# Binder design against a Micromonosporaceae flavoprotein

The target is a flavoprotein from Micromonosporaceae.

Target sequence: MPVVALIVCGAPLARRVGDMAHALVEAGWHTQVVGTPMAIDWVDPAMQSALDIRFDFRAPAQQRVRTDIDALIICPATFNTANKIAAGIADNYAVSLACESIGQGLPVVMAPMVNNKLWGHFKWESTLAALTQAGVRLLDIQTGKPGTDPVESGSGKAVVSRFDPSWLPNALMHARN

Starting minibinder sequence: MKRLSKAEVAKLAREAIKAARKKYGEKPSPLELNREAKRIARERGLSDYEAQRIFLEALFQLR

Backbone model:
């Protein structure tokens, strides 16, 4: 049974983690959910427990063996998390897993949720270029197509509402090629 | 290992919802639903993957 790690970052789409996990398991993926520390406030505590979402490093005896995943999805990916991964900063469990997955050559899909103001930062274009050069496939959370566009400030609720979780397993299928 | 059809998963998800409602009330939490999905899967010798399918389908049906 193939295993996917689903990383949710601290952006509004993280509240749909249940829908995203549902789409992935229906497509044949055993799904493990990981959150960045900033994602905690976007996911209902009962859902965090039910999905056994891992947010931080655990004690060595409790640490999960990560060699059992076959693919990685980062959805939603924040400006902060994308930049850390591109820079090789592995200062939390989620970004460490992402850096390892890229280093191993696993299929990696990243779906940024980044507003138009942050989009103008001078590092952002180079961050996206570095990630795609490394083989990361970008997924647009507004269209489900390859690539990414800025999310207009104030439109987050509409973007979350319109998101189609089936875009995730579809993007993985293309990333495996 | 046997993979359940979508219809079989949907049926077991309805069982998980009914069981959770009987034990915990009309609006069971995600944790309560998962507990019942795991129990149902265990009783039938199903894998952890199939338990995950049943749980998430139950959440979907409650929307």

Nothing here is measured in a lab: every structure is computed, and each outcome is judged from the predicted interface.

Candidate 1. With D48H, in the binder's third helix, predicted binding is reduced. The aspartate only grazes target H30, and the histidine makes no stable contact with the target. Binder Q52, a turn further along, also stops packing against target T31, so the cost may lie in disturbing a neighbor. The starting design remains the current lead.

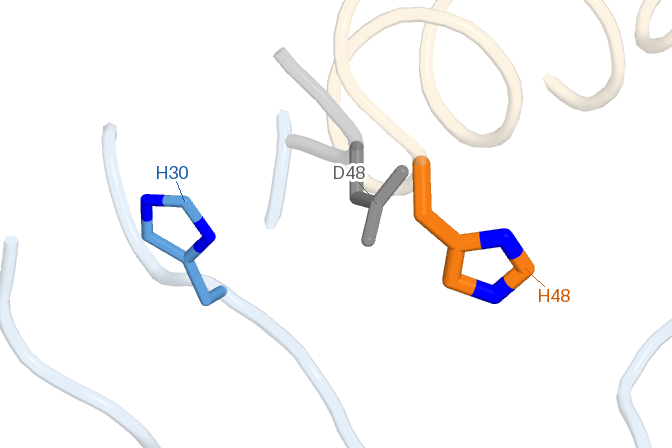
D48H beside target H30, with the old side chain in gray, the new one in orange and target residues in blue. The close-ups each come from a single predicted structure, whose polar contacts are dashed; only those that persist from model to model count as bonds in the text.

Candidate 2. R3K, in the binder's N-terminal loop, leaves predicted binding unchanged. The arginine brushes target G28, whereas the lysine has no lasting contact. The positive charge is preserved, and so faint a contact seems to matter little. The current lead keeps R3.

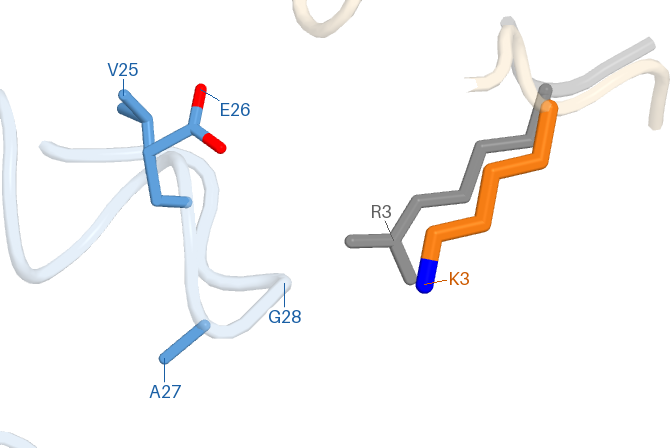
R3K with target V25, E26, A27 and G28.

Candidate 3. The replacement V9T, in the first helix, reduces predicted binding. Valine has no regular contact with the target, and threonine just reaches target E26, which does not explain the loss. One possibility is that a hydroxyl in place of a methyl unsettles the binder's own packing. V9 stays.

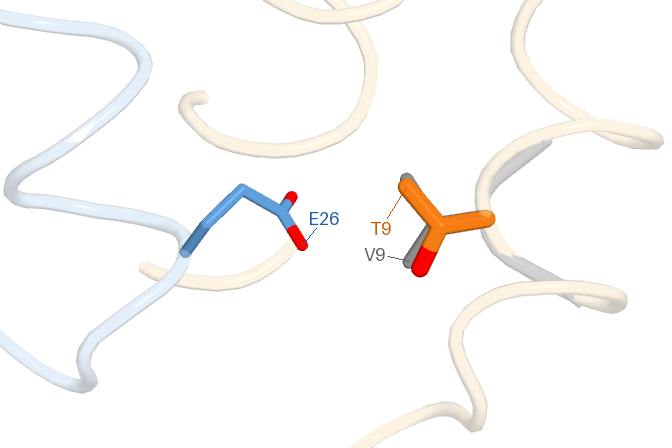
V9T and target E26.

Candidate 4. Predicted binding is improved by S29D, in the loop just before the second helix. The serine makes no consistent contact, while the aspartate rests against target A46, next to where binder P30 already sits. Alanine offers no charge to pair with, so the gain may come from the added contact, or from aspartate's ability to cap the start of a helix. This design becomes the current lead.

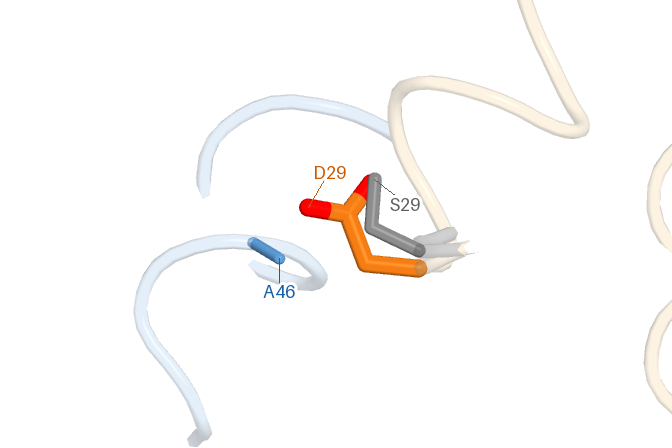
S29D and target A46.

Candidate 5. After K11R, in the first helix, predicted binding is unchanged. Neither side chain engages the target, and exchanging one long, positive residue for another away from the interface presumably alters little. The replacement is not carried forward.

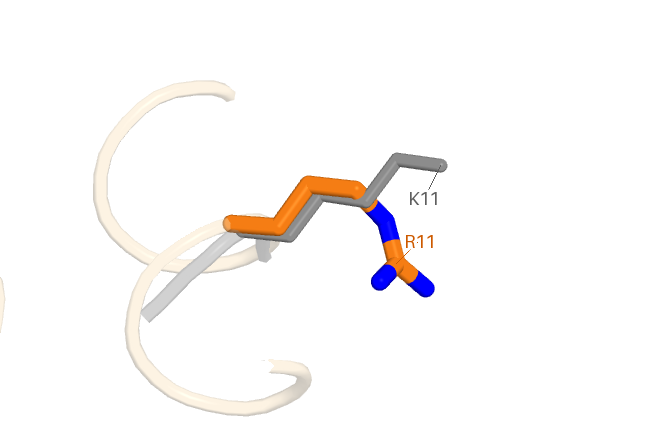
K11R, with no target residue near enough to be drawn.

Candidate 6. D29E lengthens the new acidic side chain by a methylene, and predicted binding is essentially unchanged. The glutamate only skims target A46, and binder L31 loses its contact with target S49. Since both acids do about equally well, close packing against A46 is probably not the whole reason for aspartate's advantage over serine; the shared charge may contribute. The current lead retains D29.

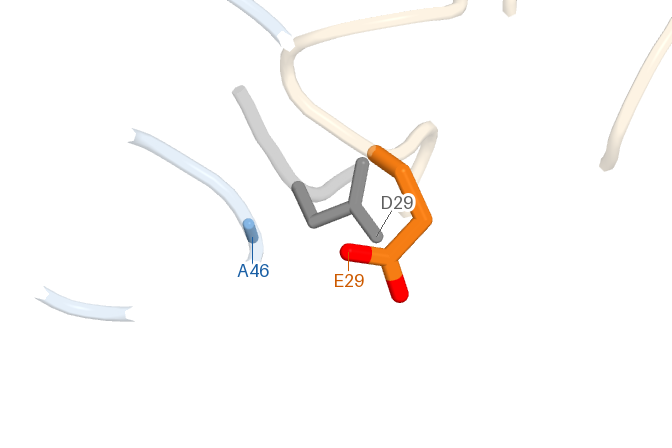
D29E and target A46.

Candidate 7. With R63Y, at the binder's C-terminus, predicted binding is sharply reduced. The arginine forms a salt bridge with target D19, while the tyrosine finds no stable partner. A neutral aromatic ring cannot supply that ion pair, which probably helps hold this end of the binder down. R63 is kept.

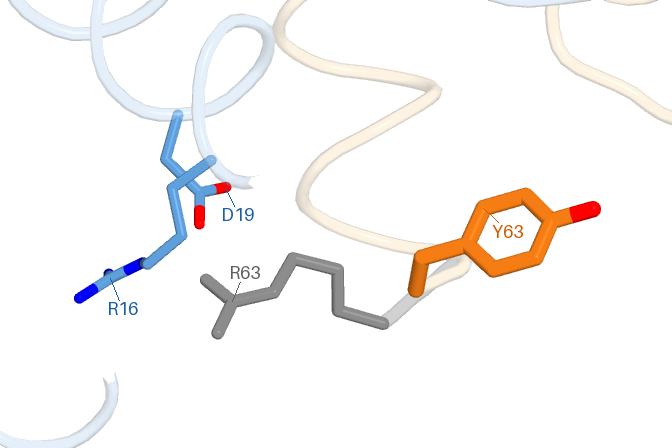
R63Y with target R16 and D19.

Candidate 8. Y49V, in the third helix, leaves predicted binding about the same. The tyrosine spreads across target M1, V25, G28, W29 and H30 and hydrogen-bonds to the backbone of V25. Valine keeps only M1 and H30, while binder Q52 gains a hydrogen bond to H30. That bond may compensate, or the ring's broad footprint may be worth less than it looks. Y49 stays in the current lead.

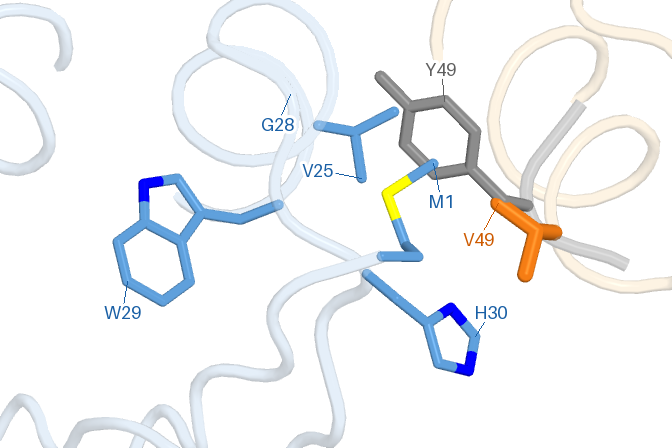
Y49V among target M1, V25, G28, W29 and H30.

Candidate 9. Predicted binding is reduced by Q52E, also in the third helix. The glutamine lies against target V25 and T31 and hydrogen-bonds to the T31 backbone; the glutamate retains only V25. The amide probably donates that bond, which a carboxylate cannot do. Binder Y49 also comes away from target G28 and W29. Binder R53 gains a salt bridge to target E26, and binder E57 no longer sits close to that like charge, but these shifts apparently fall short. Q52 is retained.

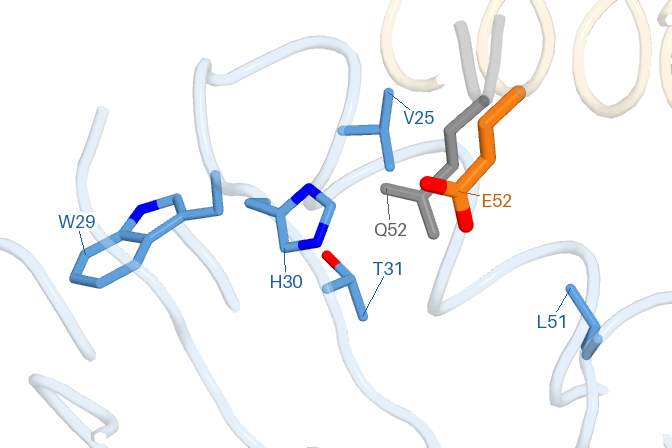
Q52E with target V25, W29, H30, T31 and L51.

Candidate 10. For N34T, in the second helix, predicted binding is unchanged. The asparagine hydrogen-bonds to the backbone of target A50, and the shorter threonine makes a packing contact with the same residue instead. Either way of meeting A50 seems to serve. The current lead keeps N34.

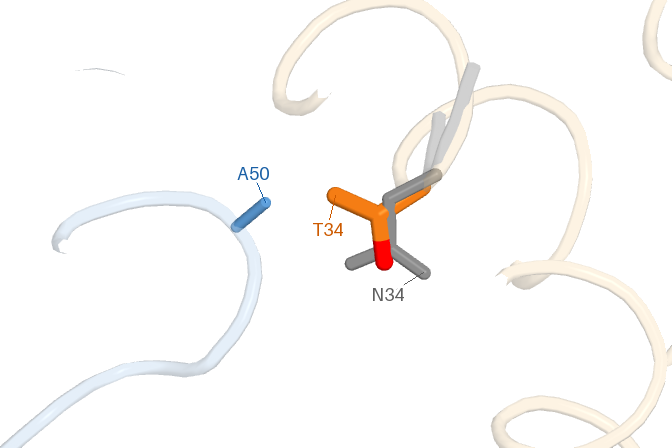
N34T and target A50.

Candidate 11. L56I, in the middle of the third helix, greatly reduces predicted binding. The leucine nestles among A21, H22 and V25 on a target helix. With isoleucine, the binder cannot be placed reliably, so there are no new contacts to interpret. The two residues are equally large and both hydrophobic, which points to shape: branching next to the backbone may fit this site poorly and is also less favorable in a helix. L56 stays.

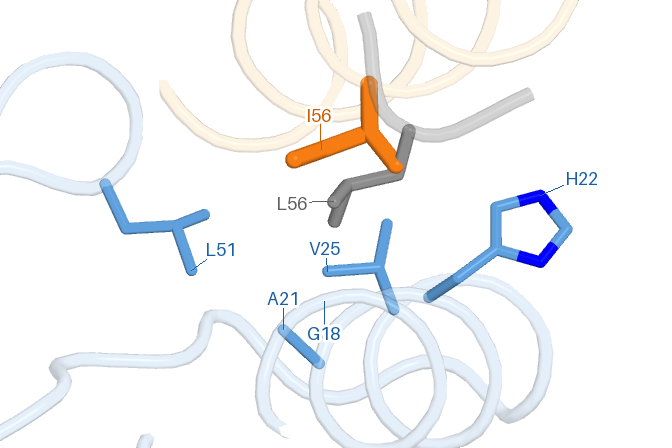
L56I with target G18, A21, H22, V25 and L51.

Candidate 12. With R63M, predicted binding is heavily reduced. Methionine is long and flexible like arginine, but it makes only glancing contact with target D19 and cannot form the salt bridge. Taken with the tyrosine result, this suggests that the position needs positive charge more than bulk or reach. The arginine remains.

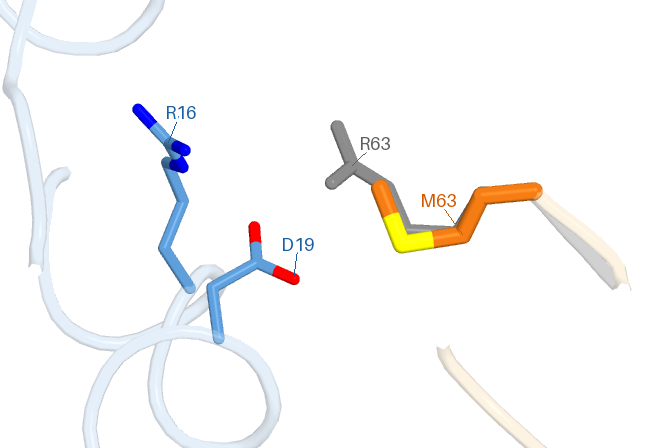
R63M with target R16 and D19.

Candidate 13. The replacement F55N, in the third helix, reduces predicted binding. The phenyl ring sits against target A50, whereas the asparagine only brushes A50 and L51. Binder N34 also trades its hydrogen bond to the A50 backbone for simple packing, though N34T tolerates a similar trade. The likelier cause is that a small polar amide covers this nonpolar patch poorly. F55 is kept.

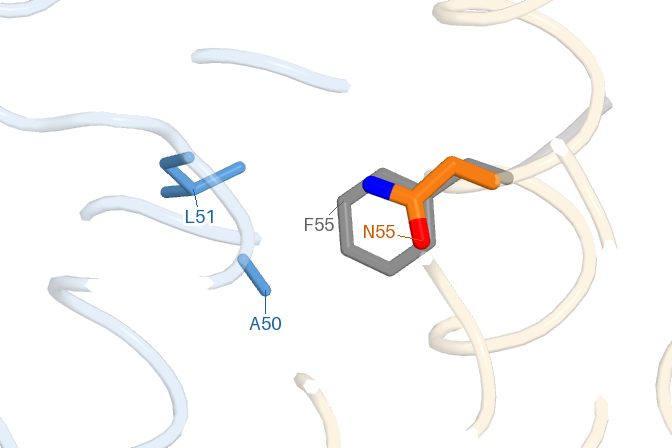
F55N with target A50 and L51.

Candidate 14. P30N, at the start of the second helix, brings a large reduction in predicted binding. The proline ring lies against target A46 and M47, and with asparagine the model finds no dependable arrangement of the complex. Proline offers both a compact nonpolar surface and a constrained backbone. Losing either could be responsible, and this replacement cannot separate them. The current lead keeps P30.

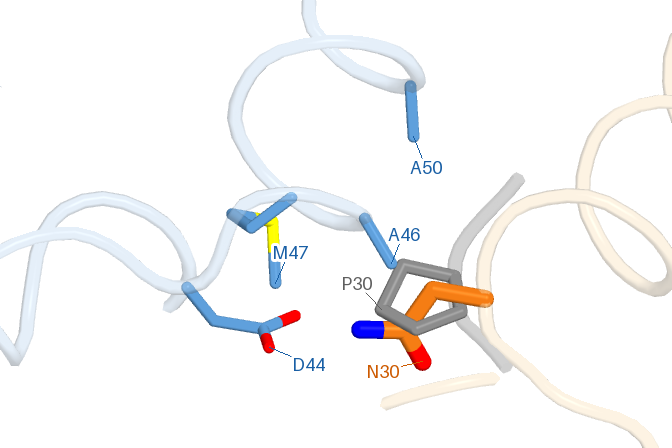
P30N with target D44, A46, M47 and A50.

Candidate 15. Predicted binding is unchanged by F60L, late in the third helix. The phenylalanine leans on target H22, while the leucine only skims H22 and D19. Elsewhere, binder R3 gains a hydrogen bond to the backbone of target E26, binder R53 forms a salt bridge with E26, and the like-charge approach of binder E57 to E26 disappears. These gains may offset the looser packing, or the ring may simply be dispensable. F60 stays.

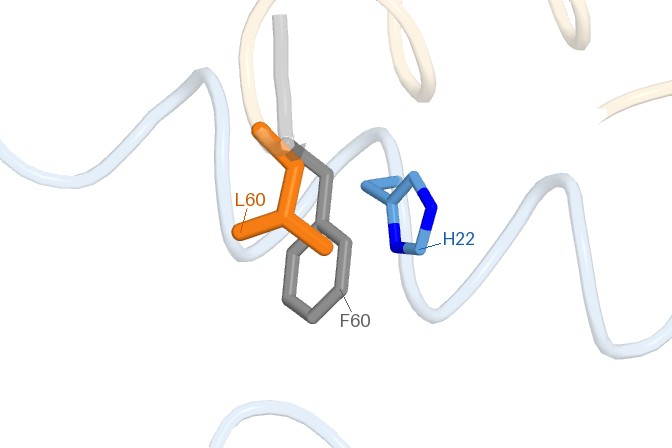
F60L and target H22.

Candidate 16. With Y49K, predicted binding is reduced. Like valine before it, lysine keeps target M1 and H30 but gives up V25, G28 and W29, and binder Q52 again gains a hydrogen bond to H30. This time, however, Q52 stops packing against target T31, and binder R63 adds some packing against target D19. Because valine is tolerated, the missing ring alone is an unlikely explanation. A charged amine may suit this partly nonpolar surface badly, or the disturbance of Q52 may matter. Y49 is retained.

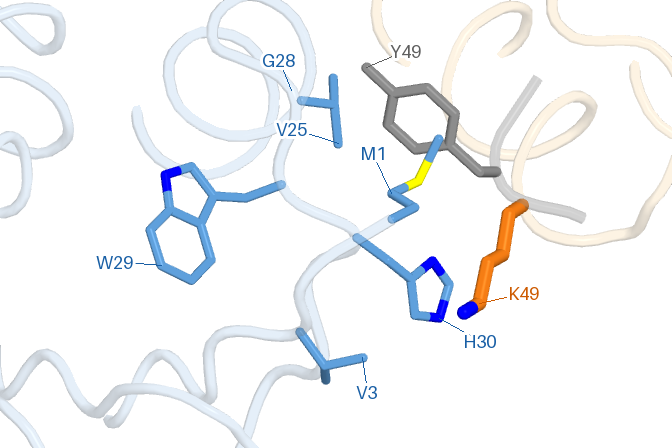
Y49K among target M1, V3, V25, G28, W29 and H30.

Candidate 17. L31V, early in the second helix, improves predicted binding. The leucine contacts target S49, whereas the shorter valine settles against target A46, joining binder D29 and P30 around that residue. A more compact hydrophobic side chain may let this end of the helix seat more snugly. The design, now carrying S29D and L31V, becomes the current lead.

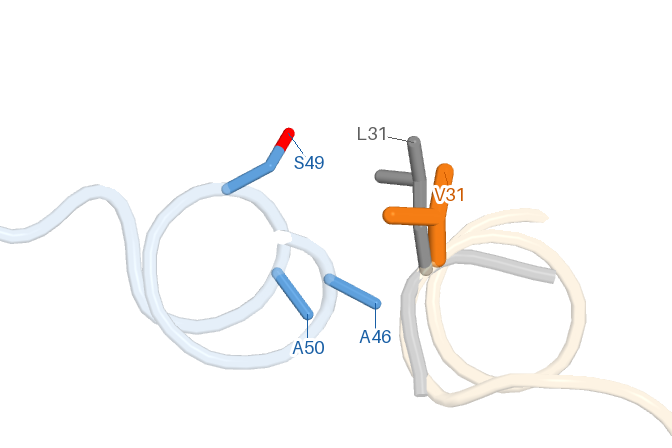
L31V with target A46, S49 and A50.

Candidate 18. Predicted binding is strongly reduced by R53E, in the third helix. Both side chains lie against target V25, so the direct contacts do not account for the drop. Charge is the likely reason: target E26 is close enough to pair with R53 in the Q52E and F60L models, and a glutamate here would add negative charge near both E26 and binder E57. R53 stays.

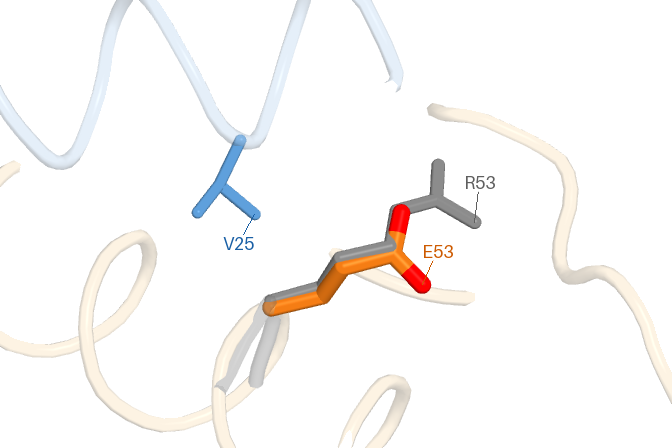
R53E and target V25.

Candidate 19. With L59V, toward the end of the third helix, predicted binding is improved. The leucine presses against target M47, which the valine only grazes. Binder F55 now reaches M47, however, and binder R3 gains a hydrogen bond to the backbone of target E26. The smaller side chain may make room for the phenyl ring and let the binder settle differently. This replacement is carried forward.

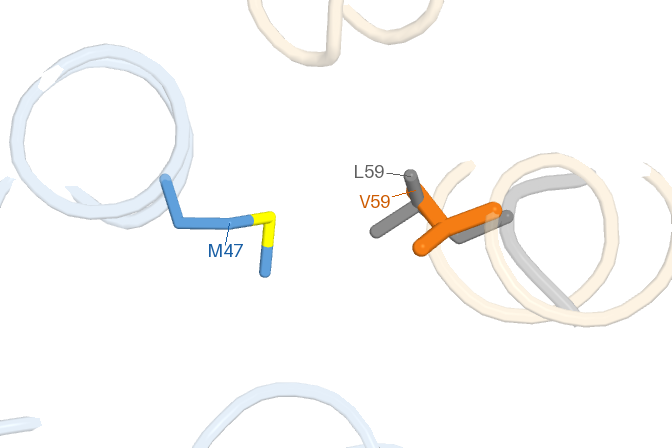
L59V and target M47.

The best design overall combines S29D, L31V and L59V. Its predicted binding is greatly improved over the starting design, and its interface is modelled with confidence.

Final sequence: MKRLSKAEVAKLAREAIKAARKKYGEKPDPVELNREAKRIARERGLSDYEAQRIFLEAVFQLR

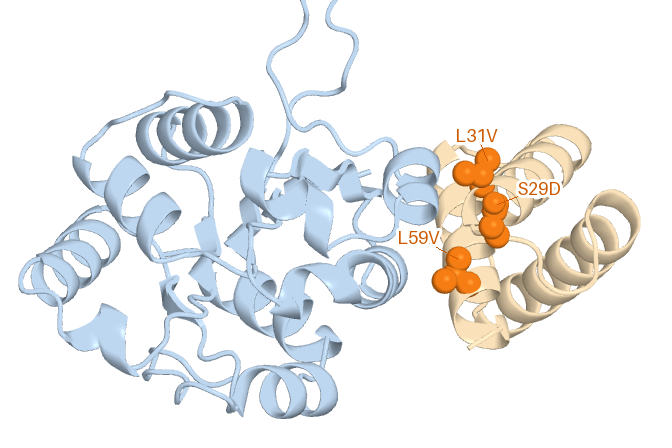
The final complex, with the target in pale blue, the binder in pale orange and the side chains changed by S29D, L31V and L59V as orange spheres.

Against this target, the predictions favor a binder whose third helix lays nonpolar side chains on two helical patches. At target A21, H22 and V25 they favor leucine at binder position 56, where even isoleucine is very costly. At target M47, A50 and L51 they favor a large hydrophobic residue such as F55, with the smaller V59 beside it. Around target A46, they favor an acidic residue at binder position 29, proline at 30 and a compact valine at 31.

The favored polar contacts flank this core. Binder R63 pairs with target D19, and is preferred even though it lies near target R16 in the final model. Binder R53 puts positive charge near target E26, and binder Q52 offers a neutral amide to the backbone of target T31. Binder E57 hydrogen-bonds to target H22, but its contribution is untested. There is more latitude at binder positions 34, 49 and 60, which accept threonine, valine and leucine respectively with no predicted gain.

The predictions argue against uncharged residues at binder position 63, acids at 52 or 53, lysine at 49, and asparagine in place of P30 or F55. They also favor leaving binder V9 and D48 alone, although neither makes much contact with the target.